# Shaping an antibody against a colicin D immunity protein domain

A glutamate sits at the end of a helix, one turn past an arginine and just before a loop. It belongs to our target, a colicin D immunity protein domain-containing protein from Sphingobacterium. All structures here, and all gains, losses and ties, are computational estimates rather than measurements.

Target: MVDLKKVQEDYLLLLQLVQSEMAMNTSVESLFNYLKSKEGHFTHFDQNFNSKDLLEFIRTVNRYADEFLFSDQNNAQIRKLMNSIYENLG

Starting antibody Fv: VH: EVQLVESGGGLVKPGGSLKLSCAASGFPFGDYIMSWVRQSPEKRLEWVATIDDDDDSTYYPDSVKGRFTISRDNAKNTLYLQMSSLRSDDTAIYYCTRLFYISKAFSYWGQGTILTVSS VL: DIVVTQSPKFMSTSAGDRVSITCKARQDISNSLNWYQQKPGQSPKLLIYRASIRRTGVPDRFTGSGSGTDFTLTISSVQSEDVADYFCQQSLDYPFTFGAGTKLELK

Backbone model:
């Protein structure tokens, strides 16, 4: 069973942390924009919900993020949130 | 916490066959591009096979094309290299690797498994 | 095939010295050049990718530079734990190819 509240909470925190990283590394902006492009799908789990589509989306996010250098302050939590979303959707 | 553990290496006579395995853990295995890279006794590194994350397309250099087959079982989180028509110059340590998606850099390496091809 | 040529083959240096290793591609590979470190008895480890980006956990004394055909790995102050073989590798096109390696030793 998908824990949609947990997925939403993790997604929103992830978005906030990635946004804060843009000030320290401008290359992160492309990752942030990609991540934000599906914000509505993560915040409105209604009759249009499709966990497979969101899983493919977060799979792509995780693969892109594999190469990004995040600050020491946020890196571990960003990785943990990405994994949590992926595992809860899968 | 990404782990890649190779196995199946050994001593094989020229013309023989062997199948290598790589047990993967700590990541969603089927989502990543995976490769085999070998290192000769002279320490030369050579890429030998890649399997794509999307459609499992496979790629090989001419040195092994037609003799080696990369494959994977995503249910078992296992990468394979089936080798046939082995030659003495296939003697090497064989490493399982996971690639970065954009740069295609070999970002994670296992400990390697040794293949020796000798009469 | 995109040949990459690495030099020098061997380097003997003192702790604290600055050293540079070069990698030349036969054709323009933009920034698709990666560097690996292999310590004795260990597997290779990714050090630098896309010519200049340090892998997480790589000390900042390691610097990658260059683009196109000419690339350099610089160690600004060599430490004893930097004794290793170093390899460059292009990842623009198949077949992916490696340089022959550089062995770094301390005097």
């Amino acid at each position: 069973m998908v824990d949609l509240k947990k997925v939403q909470e993790d997604y929103l925190l992830l978005l906030q942390l990635v946004q804060s990283e843009m000030a320290m590394n401008t290359s992160v902006e492309s990752l942030f924009n990609y991540l934000k492009s599906k914000e509505g799908h993560f915040t409105h789990f209604d009759q249009n919900f499709n966990s497979k589509d969101l899983l493919e989306f977060i799979r792509t996010v995780n693969r892109y993020a594999d190469e990004f250098l995040f600050s020491d302050q946020n890196n571990a939590q960003i990785r943990k949130l990405m994994n949590s979303i992926y595992e809860n959707l899968g | 916490e990404v782990q890649l553990v190779e196995s199946g290496g050994g001593l094989v006579k020229p013309g023989g066959s062997l199948k290598l395995s790589c047990a993967a853990s700590g990541f969603p295995f089927g989502d990543y591009i995976m490769s085999w890279v070998r290192q000769s006794p002279e320490k030369r590194l050579e890429w030998v096979a890649t399997i794509d994350d999307d459609d499992d397309s496979t790629y090989y250099p001419d040195s092994v094309k037609g003799r080696f087959t990369i494959s994977r079982d995503n249910a078992k989180n296992t990468l394979y290299l089936q080798m046939s028509s082995l030659r003495s110059d296939d003697t090497a340590i064989y490493y399982c690797t996971r690639l970065f998606y954009i740069s295609k850099a070999f970002s994670y390496w296992g400990q390697g498994t040794i293949l020796t091809v000798s009469s | 095939d995109i040949v990459v040529t690495q030099s020098p083959k061997f380097m003997s240096t003192s702790a604290g010295d600055r050293v540079s290793i070069t990698c030349k591609a036969r054709q323009d590979i933009s920034n698709s050049l990666n560097w690996y470190q292999q310590k004795p008895g260990q597997s290779p480890k990714l050090l630098i990718y896309r010519a200049s980006i340090r892998r997480t956990g790589v000390p900042d004394r390691f610097t990658g530079s260059g683009s196109g055909t000419d690339f350099t790995l610089t160690i600004s102050s060599v430490q004893s734990e930097d004794v290793a073989d170093y390899f460059c590798q292009q990842s623009l096109d198949y077949p992916f190819t490696f340089g022959a390696g550089t062995k770094l030793e301390l005097k």

That glutamate is Glu67. Target residues have no prefix, while H: and L: mark the antibody's heavy and light chains, each numbered sequentially.

## CDR-H3 and CDR-H1

Which tag fits H:F100N: better, worse or tie?

Prediction: worse. Neither this variant nor the start docks convincingly, so contacts cannot explain the cost of trading a CDR-H3 aromatic ring for a small amide.

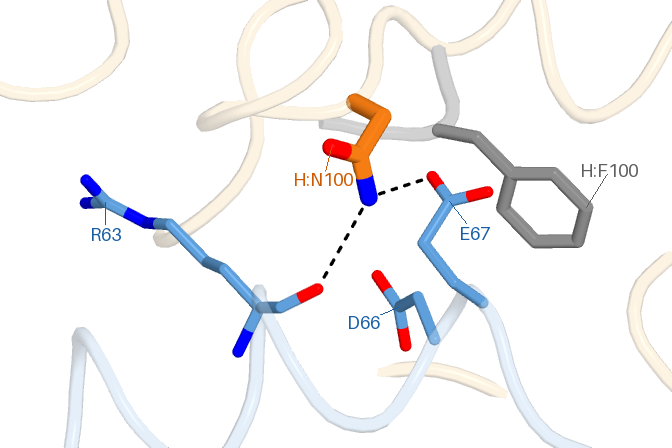
H:F100N beside Arg63, Asp66 and Glu67, with the old side chain gray, the new one orange and target residues blue. These views use one predicted model apiece and draw its polar contacts as dashes; the description keeps to bonds found in a majority of the models.

Does H:P28F/Y32W improve affinity?

Prediction: yes, affinity improves, and this becomes the running best. CDR-H1 now has a defined place: H:Phe28 lies against Asn83, Tyr86 and Glu87, and H:Trp32 against Asn62, Arg63 and Asp66. Broad rings plausibly suit these helix surfaces, though neither substitution can be credited alone.

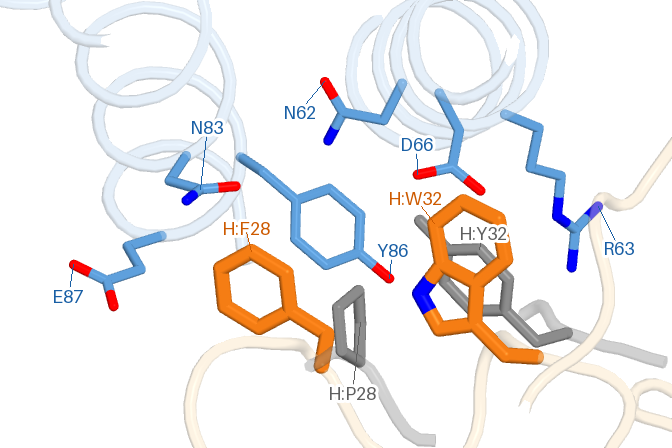
H:P28F/Y32W with Asn62, Arg63, Asp66, Asn83, Tyr86 and Glu87.

Which binds more strongly, H:S103D or the running best?

Prediction: neither; they look equivalent, and serine stays. H:Ser103 hydrogen-bonds to Glu67 through both side chain and backbone. Aspartate keeps the backbone bond and rests against Glu67, bringing like charges together. The tie suggests that the serine hydroxyl is dispensable.

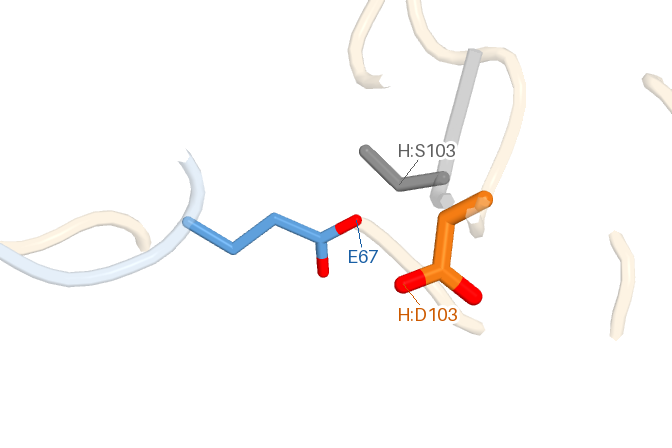
H:S103D beside Glu67.

Is H:F100Y/Y101R with L:R54D an upgrade or a downgrade for binding?

Prediction: a large downgrade, with no reliable pose. In the running best, H:Phe100 covers Asp66 and Glu67, H:Tyr101 rests on and hydrogen-bonds to Arg63, and L:Arg54 grazes Leu69. An arginine facing Arg63 could be repelled, but the three effects cannot be separated.

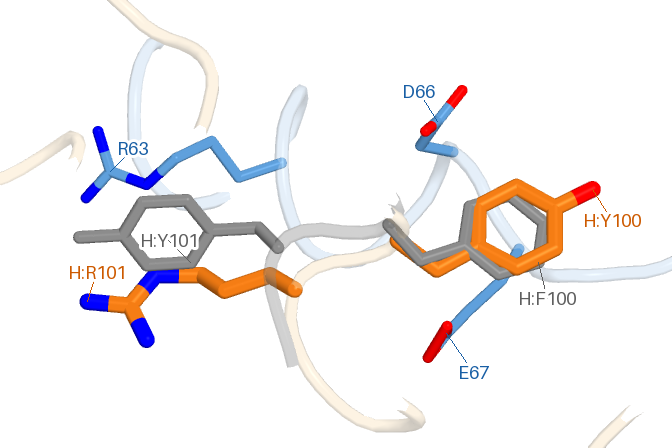
H:F100Y/Y101R near Arg63, Asp66 and Glu67.

Does H:W32H/I102R strengthen, weaken or preserve binding?

Prediction: it weakens binding greatly, and the pose becomes uncertain. Histidine offers less surface than the tryptophan lying across Arg63 and its neighbors. Arginine puts a charge where H:Ile102 nestles against Tyr64 and Glu67. Either could be responsible.

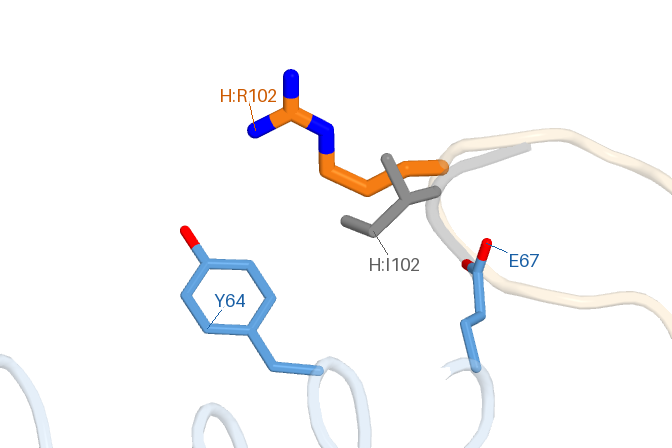
H:I102R overlaid on the earlier pose, near Tyr64 and Glu67.

## The heavy loops and the light-chain framework

With H:I102Y and L:Y49H, does the binder become less sticky?

Prediction: no, it becomes stickier, and both substitutions carry forward. H:Tyr102 keeps isoleucine's contacts with Tyr64 and Glu67 and also reaches Arg63. In the framework, L:His49 touches Glu67 and bonds to its backbone just as tyrosine does. The wider reach at H:102 is the likelier explanation, though it is not tested alone.

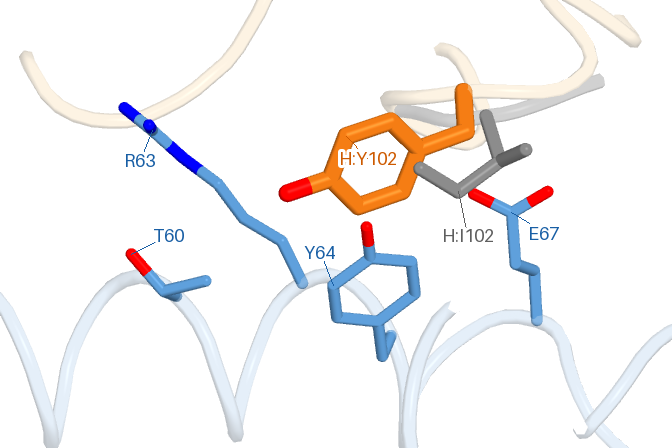
H:I102Y with Thr60, Arg63, Tyr64 and Glu67, the old binder overlaid on the new pose.

Is H:D31E/W32I/Y101W better, worse or a tie?

Prediction: far worse. H:Glu31 loses aspartate's salt bridge to Arg59, and H:Ile32 no longer reaches Asp66. H:Trp101 adds contact with Thr60 and Tyr64, but the pose shifts and H:Tyr102 stops packing against Arg63 and Glu67. One ring's gain seems to come at its neighbor's expense.

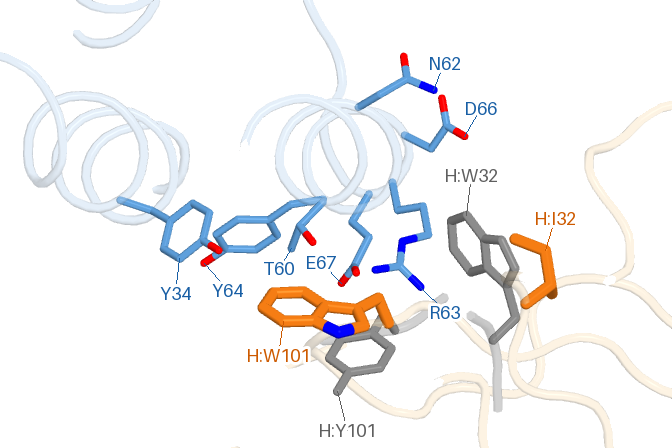
H:W32I/Y101W among Tyr34, Thr60, Asn62, Arg63, Tyr64, Asp66 and Glu67.

Can you tell whether H:D31P/S103K improves affinity?

Prediction: no, affinity drops sharply, and no clear docking remains. Proline cannot reproduce the salt bridge from H:Asp31 to Arg59, and it constrains a backbone that bonds to Arg63. Lysine might seem a good partner for Glu67, but it does not rescue this pair.

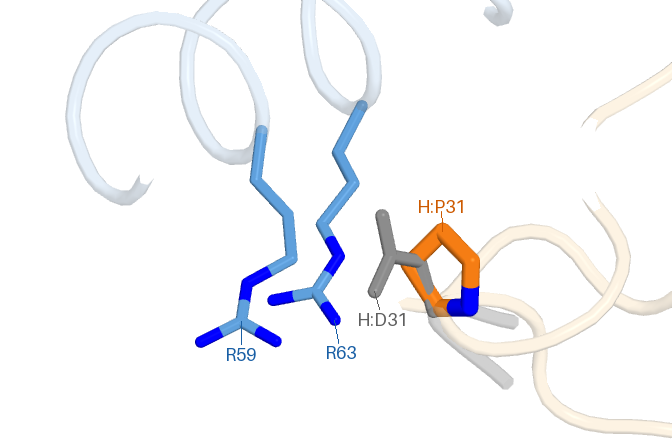
H:D31P overlaid on the earlier pose, beside Arg59 and Arg63.

## CDR-L2 and the heavy loops

How does L:T56Y rank against the running best for binding?

Prediction: the variant appears stronger and takes over. In CDR-L2, threonine contacts only Leu69. Tyrosine also lies against Asp72 and Asn75 and hydrogen-bonds to Asp72. A long ring with a polar tip seems well matched to this partly greasy, partly polar stretch.

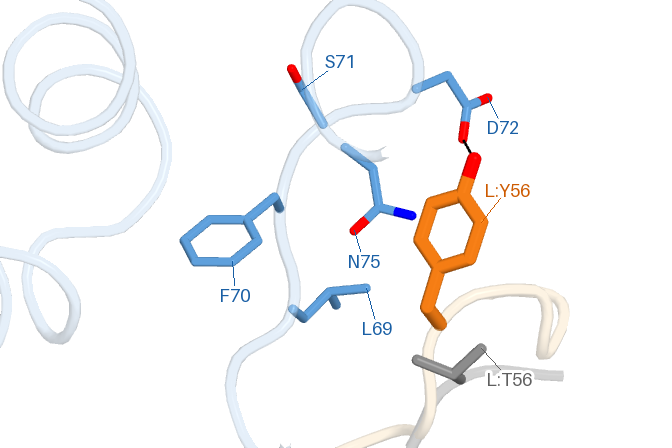
L:T56Y beside Leu69, Phe70, Ser71, Asp72 and Asn75.

For binding, is H:F100H with L:I53T an upgrade or a downgrade?

Prediction: a steep downgrade, without a dependable pose. H:Phe100 covers Asp66 and Glu67, whereas L:Ile53 only brushes Glu67. That casts suspicion on the smaller, more polar histidine, without proving it responsible.

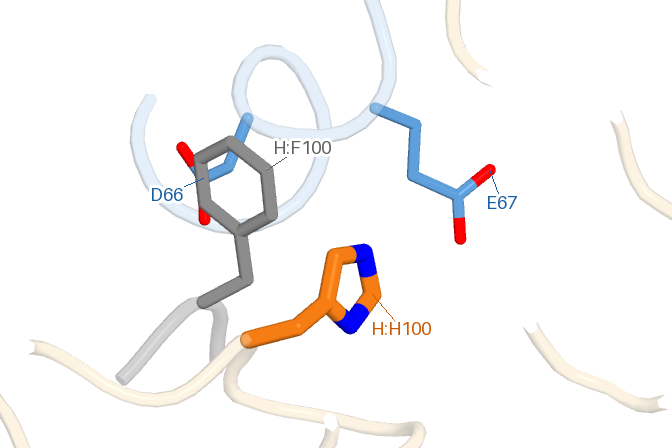
H:F100H near Asp66 and Glu67.

What is your estimate for H:W32D/Y101M/Y102W: stronger, weaker or preserved binding?

Prediction: much weaker, with no settled placement. All three aromatic residues that lie against Arg63 change at once. Aspartate may also repel Asp66, and tryptophan may crowd the space beside Tyr64.

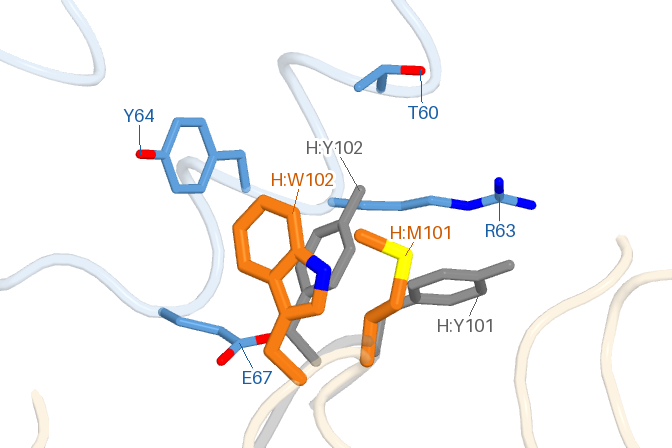
H:Y101M/Y102W overlaid on the earlier pose, near Thr60, Arg63, Tyr64 and Glu67.

Does H:D31E/Y101S make the binder less sticky?

Prediction: yes, far less sticky. H:Glu31 forms salt bridges with both Arg59 and Arg63 but gives up aspartate's hydrogen bond to Tyr86. H:Ser101 still touches Arg63 and bonds to Glu67 through its backbone, though without a ring. Farther away, H:Phe28 loses Glu87 and L:Tyr56 loses its bond to Asp72. An extra salt bridge apparently cannot offset these changes.

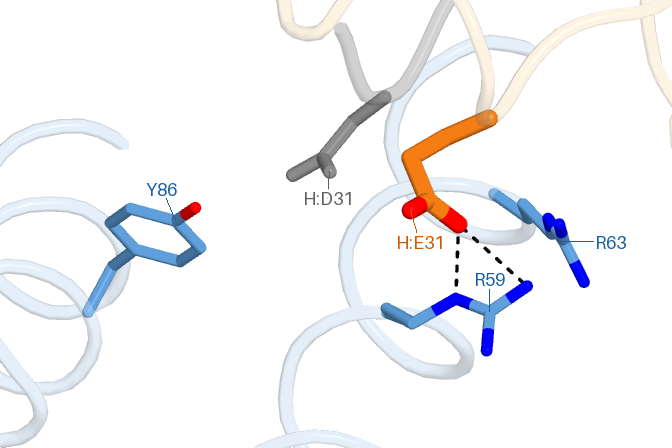
H:D31E with Arg59, Arg63 and Tyr86.

## CDR-H3 and the surrounding loops

Would you tag H:D56G/S103G with L:D93S as better, worse or a tie?

Prediction: better, and all three join the running best. H:Gly103 drops serine's side-chain bond to Glu67 and keeps the backbone bond. H:56 in CDR-H2 and L:93 in CDR-L3 make no lasting target contact before or after. The contacts leave the gain unexplained, although shedding two negative charges might help near an acidic patch.

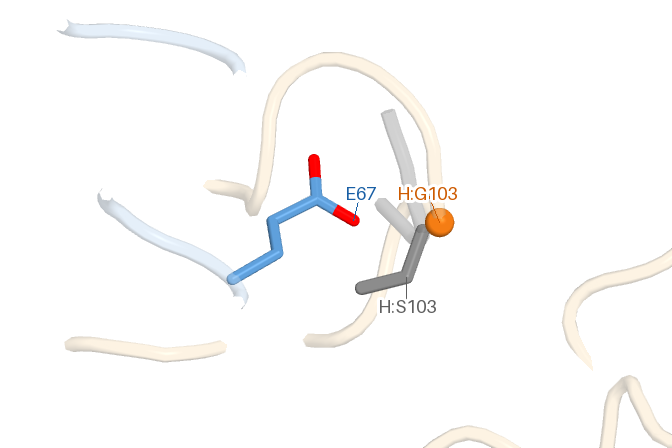
H:S103G beside Glu67.

Does affinity improve with H:F100S/Y101K?

Prediction: no, it falls steeply, and the pose is no longer trustworthy. The rings covering Asp66, Glu67 and Arg63 are gone, and lysine may bring a positive charge close to Arg63.

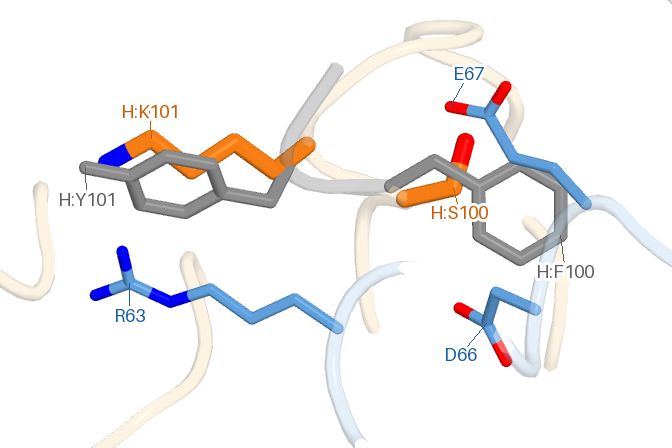
H:F100S/Y101K near Arg63, Asp66 and Glu67.

Which holds the target more strongly, L:Y56T or the running best?

Prediction: the running best binds more strongly. The restored threonine only skims Phe68, Leu69, Phe70 and Asn75, and the hydrogen bond to Asp72 disappears. This reversal supports the value of tyrosine's reach.

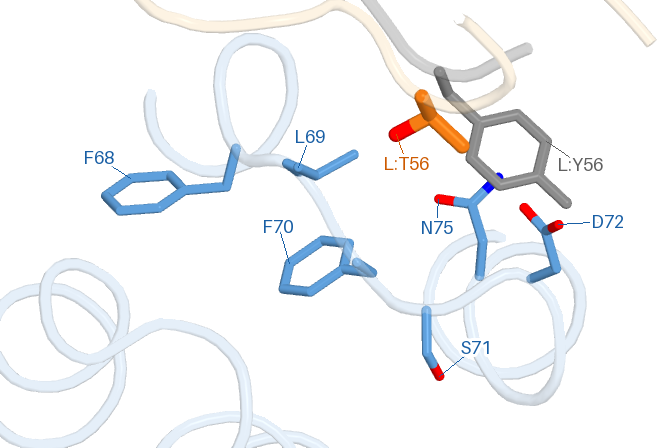
L:Y56T with Phe68, Leu69, Phe70, Ser71, Asp72 and Asn75.

Is H:Y101T/Y102F an upgrade or a downgrade for binding?

Prediction: a large downgrade. Both positions keep their partners among Arg63, Tyr64 and Glu67, and H:Asp53 even gains a salt bridge to Arg59, so the contacts do not account for the loss. The missing ring at H:101 or hydroxyl at H:102 may matter.

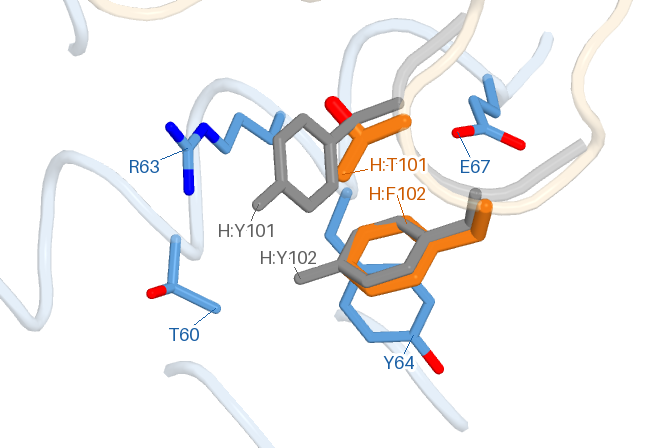
H:Y101T/Y102F with Thr60, Arg63, Tyr64 and Glu67.

## The whole interface

The best design overall carries H:P28F/Y32W/D56G/I102Y/S103G and L:Y49H/T56Y/D93S. It is predicted to bind far better than the start, with a confidently modelled interface.

Final sequence: VH: EVQLVESGGGLVKPGGSLKLSCAASGFFFGDWIMSWVRQSPEKRLEWVATIDDDDGSTYYPDSVKGRFTISRDNAKNTLYLQMSSLRSDDTAIYYCTRLFYYGKAFSYWGQGTILTVSS VL: DIVVTQSPKFMSTSAGDRVSITCKARQDISNSLNWYQQKPGQSPKLLIHRASIRRYGVPDRFTGSGSGTDFTLTISSVQSEDVADYFCQQSLSYPFTFGAGTKLELK

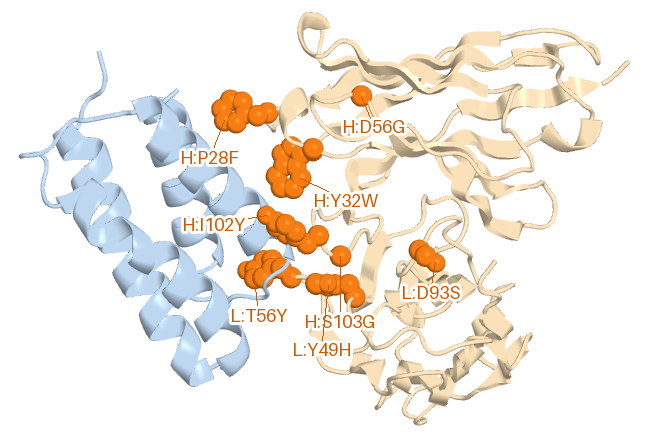
The final complex, with the target pale blue, the binder pale orange and side chains that differ from the start as orange spheres.

The predictions favor a binder that surrounds Glu67. The backbone of H:101 to H:103 hydrogen-bonds to it, L:His49 bonds to its backbone, and L:Arg50 pairs with its charge. Glycine suffices at H:103. Nearby, H:Asp53 forms a salt bridge with Arg63, and H:Arg98 with Asp66.

They also favor aromatic cover: H:Trp32, H:Phe100, H:Tyr101 and H:Tyr102 over Arg63, Tyr64, Asp66 and Glu67, and H:Phe28 over Tyr86 and Glu87. The short H:Asp31 fits against Arg59 and Tyr86. L:Tyr56, reaching Asp72, has the clearest individual support.

The models argue against shrinking the central rings, adding positive charge at H:101 or H:102, or replacing H:Asp31, although most of that evidence comes from combined substitutions. Even similar replacements deserve caution, since a new contact can accompany a much weaker predicted complex.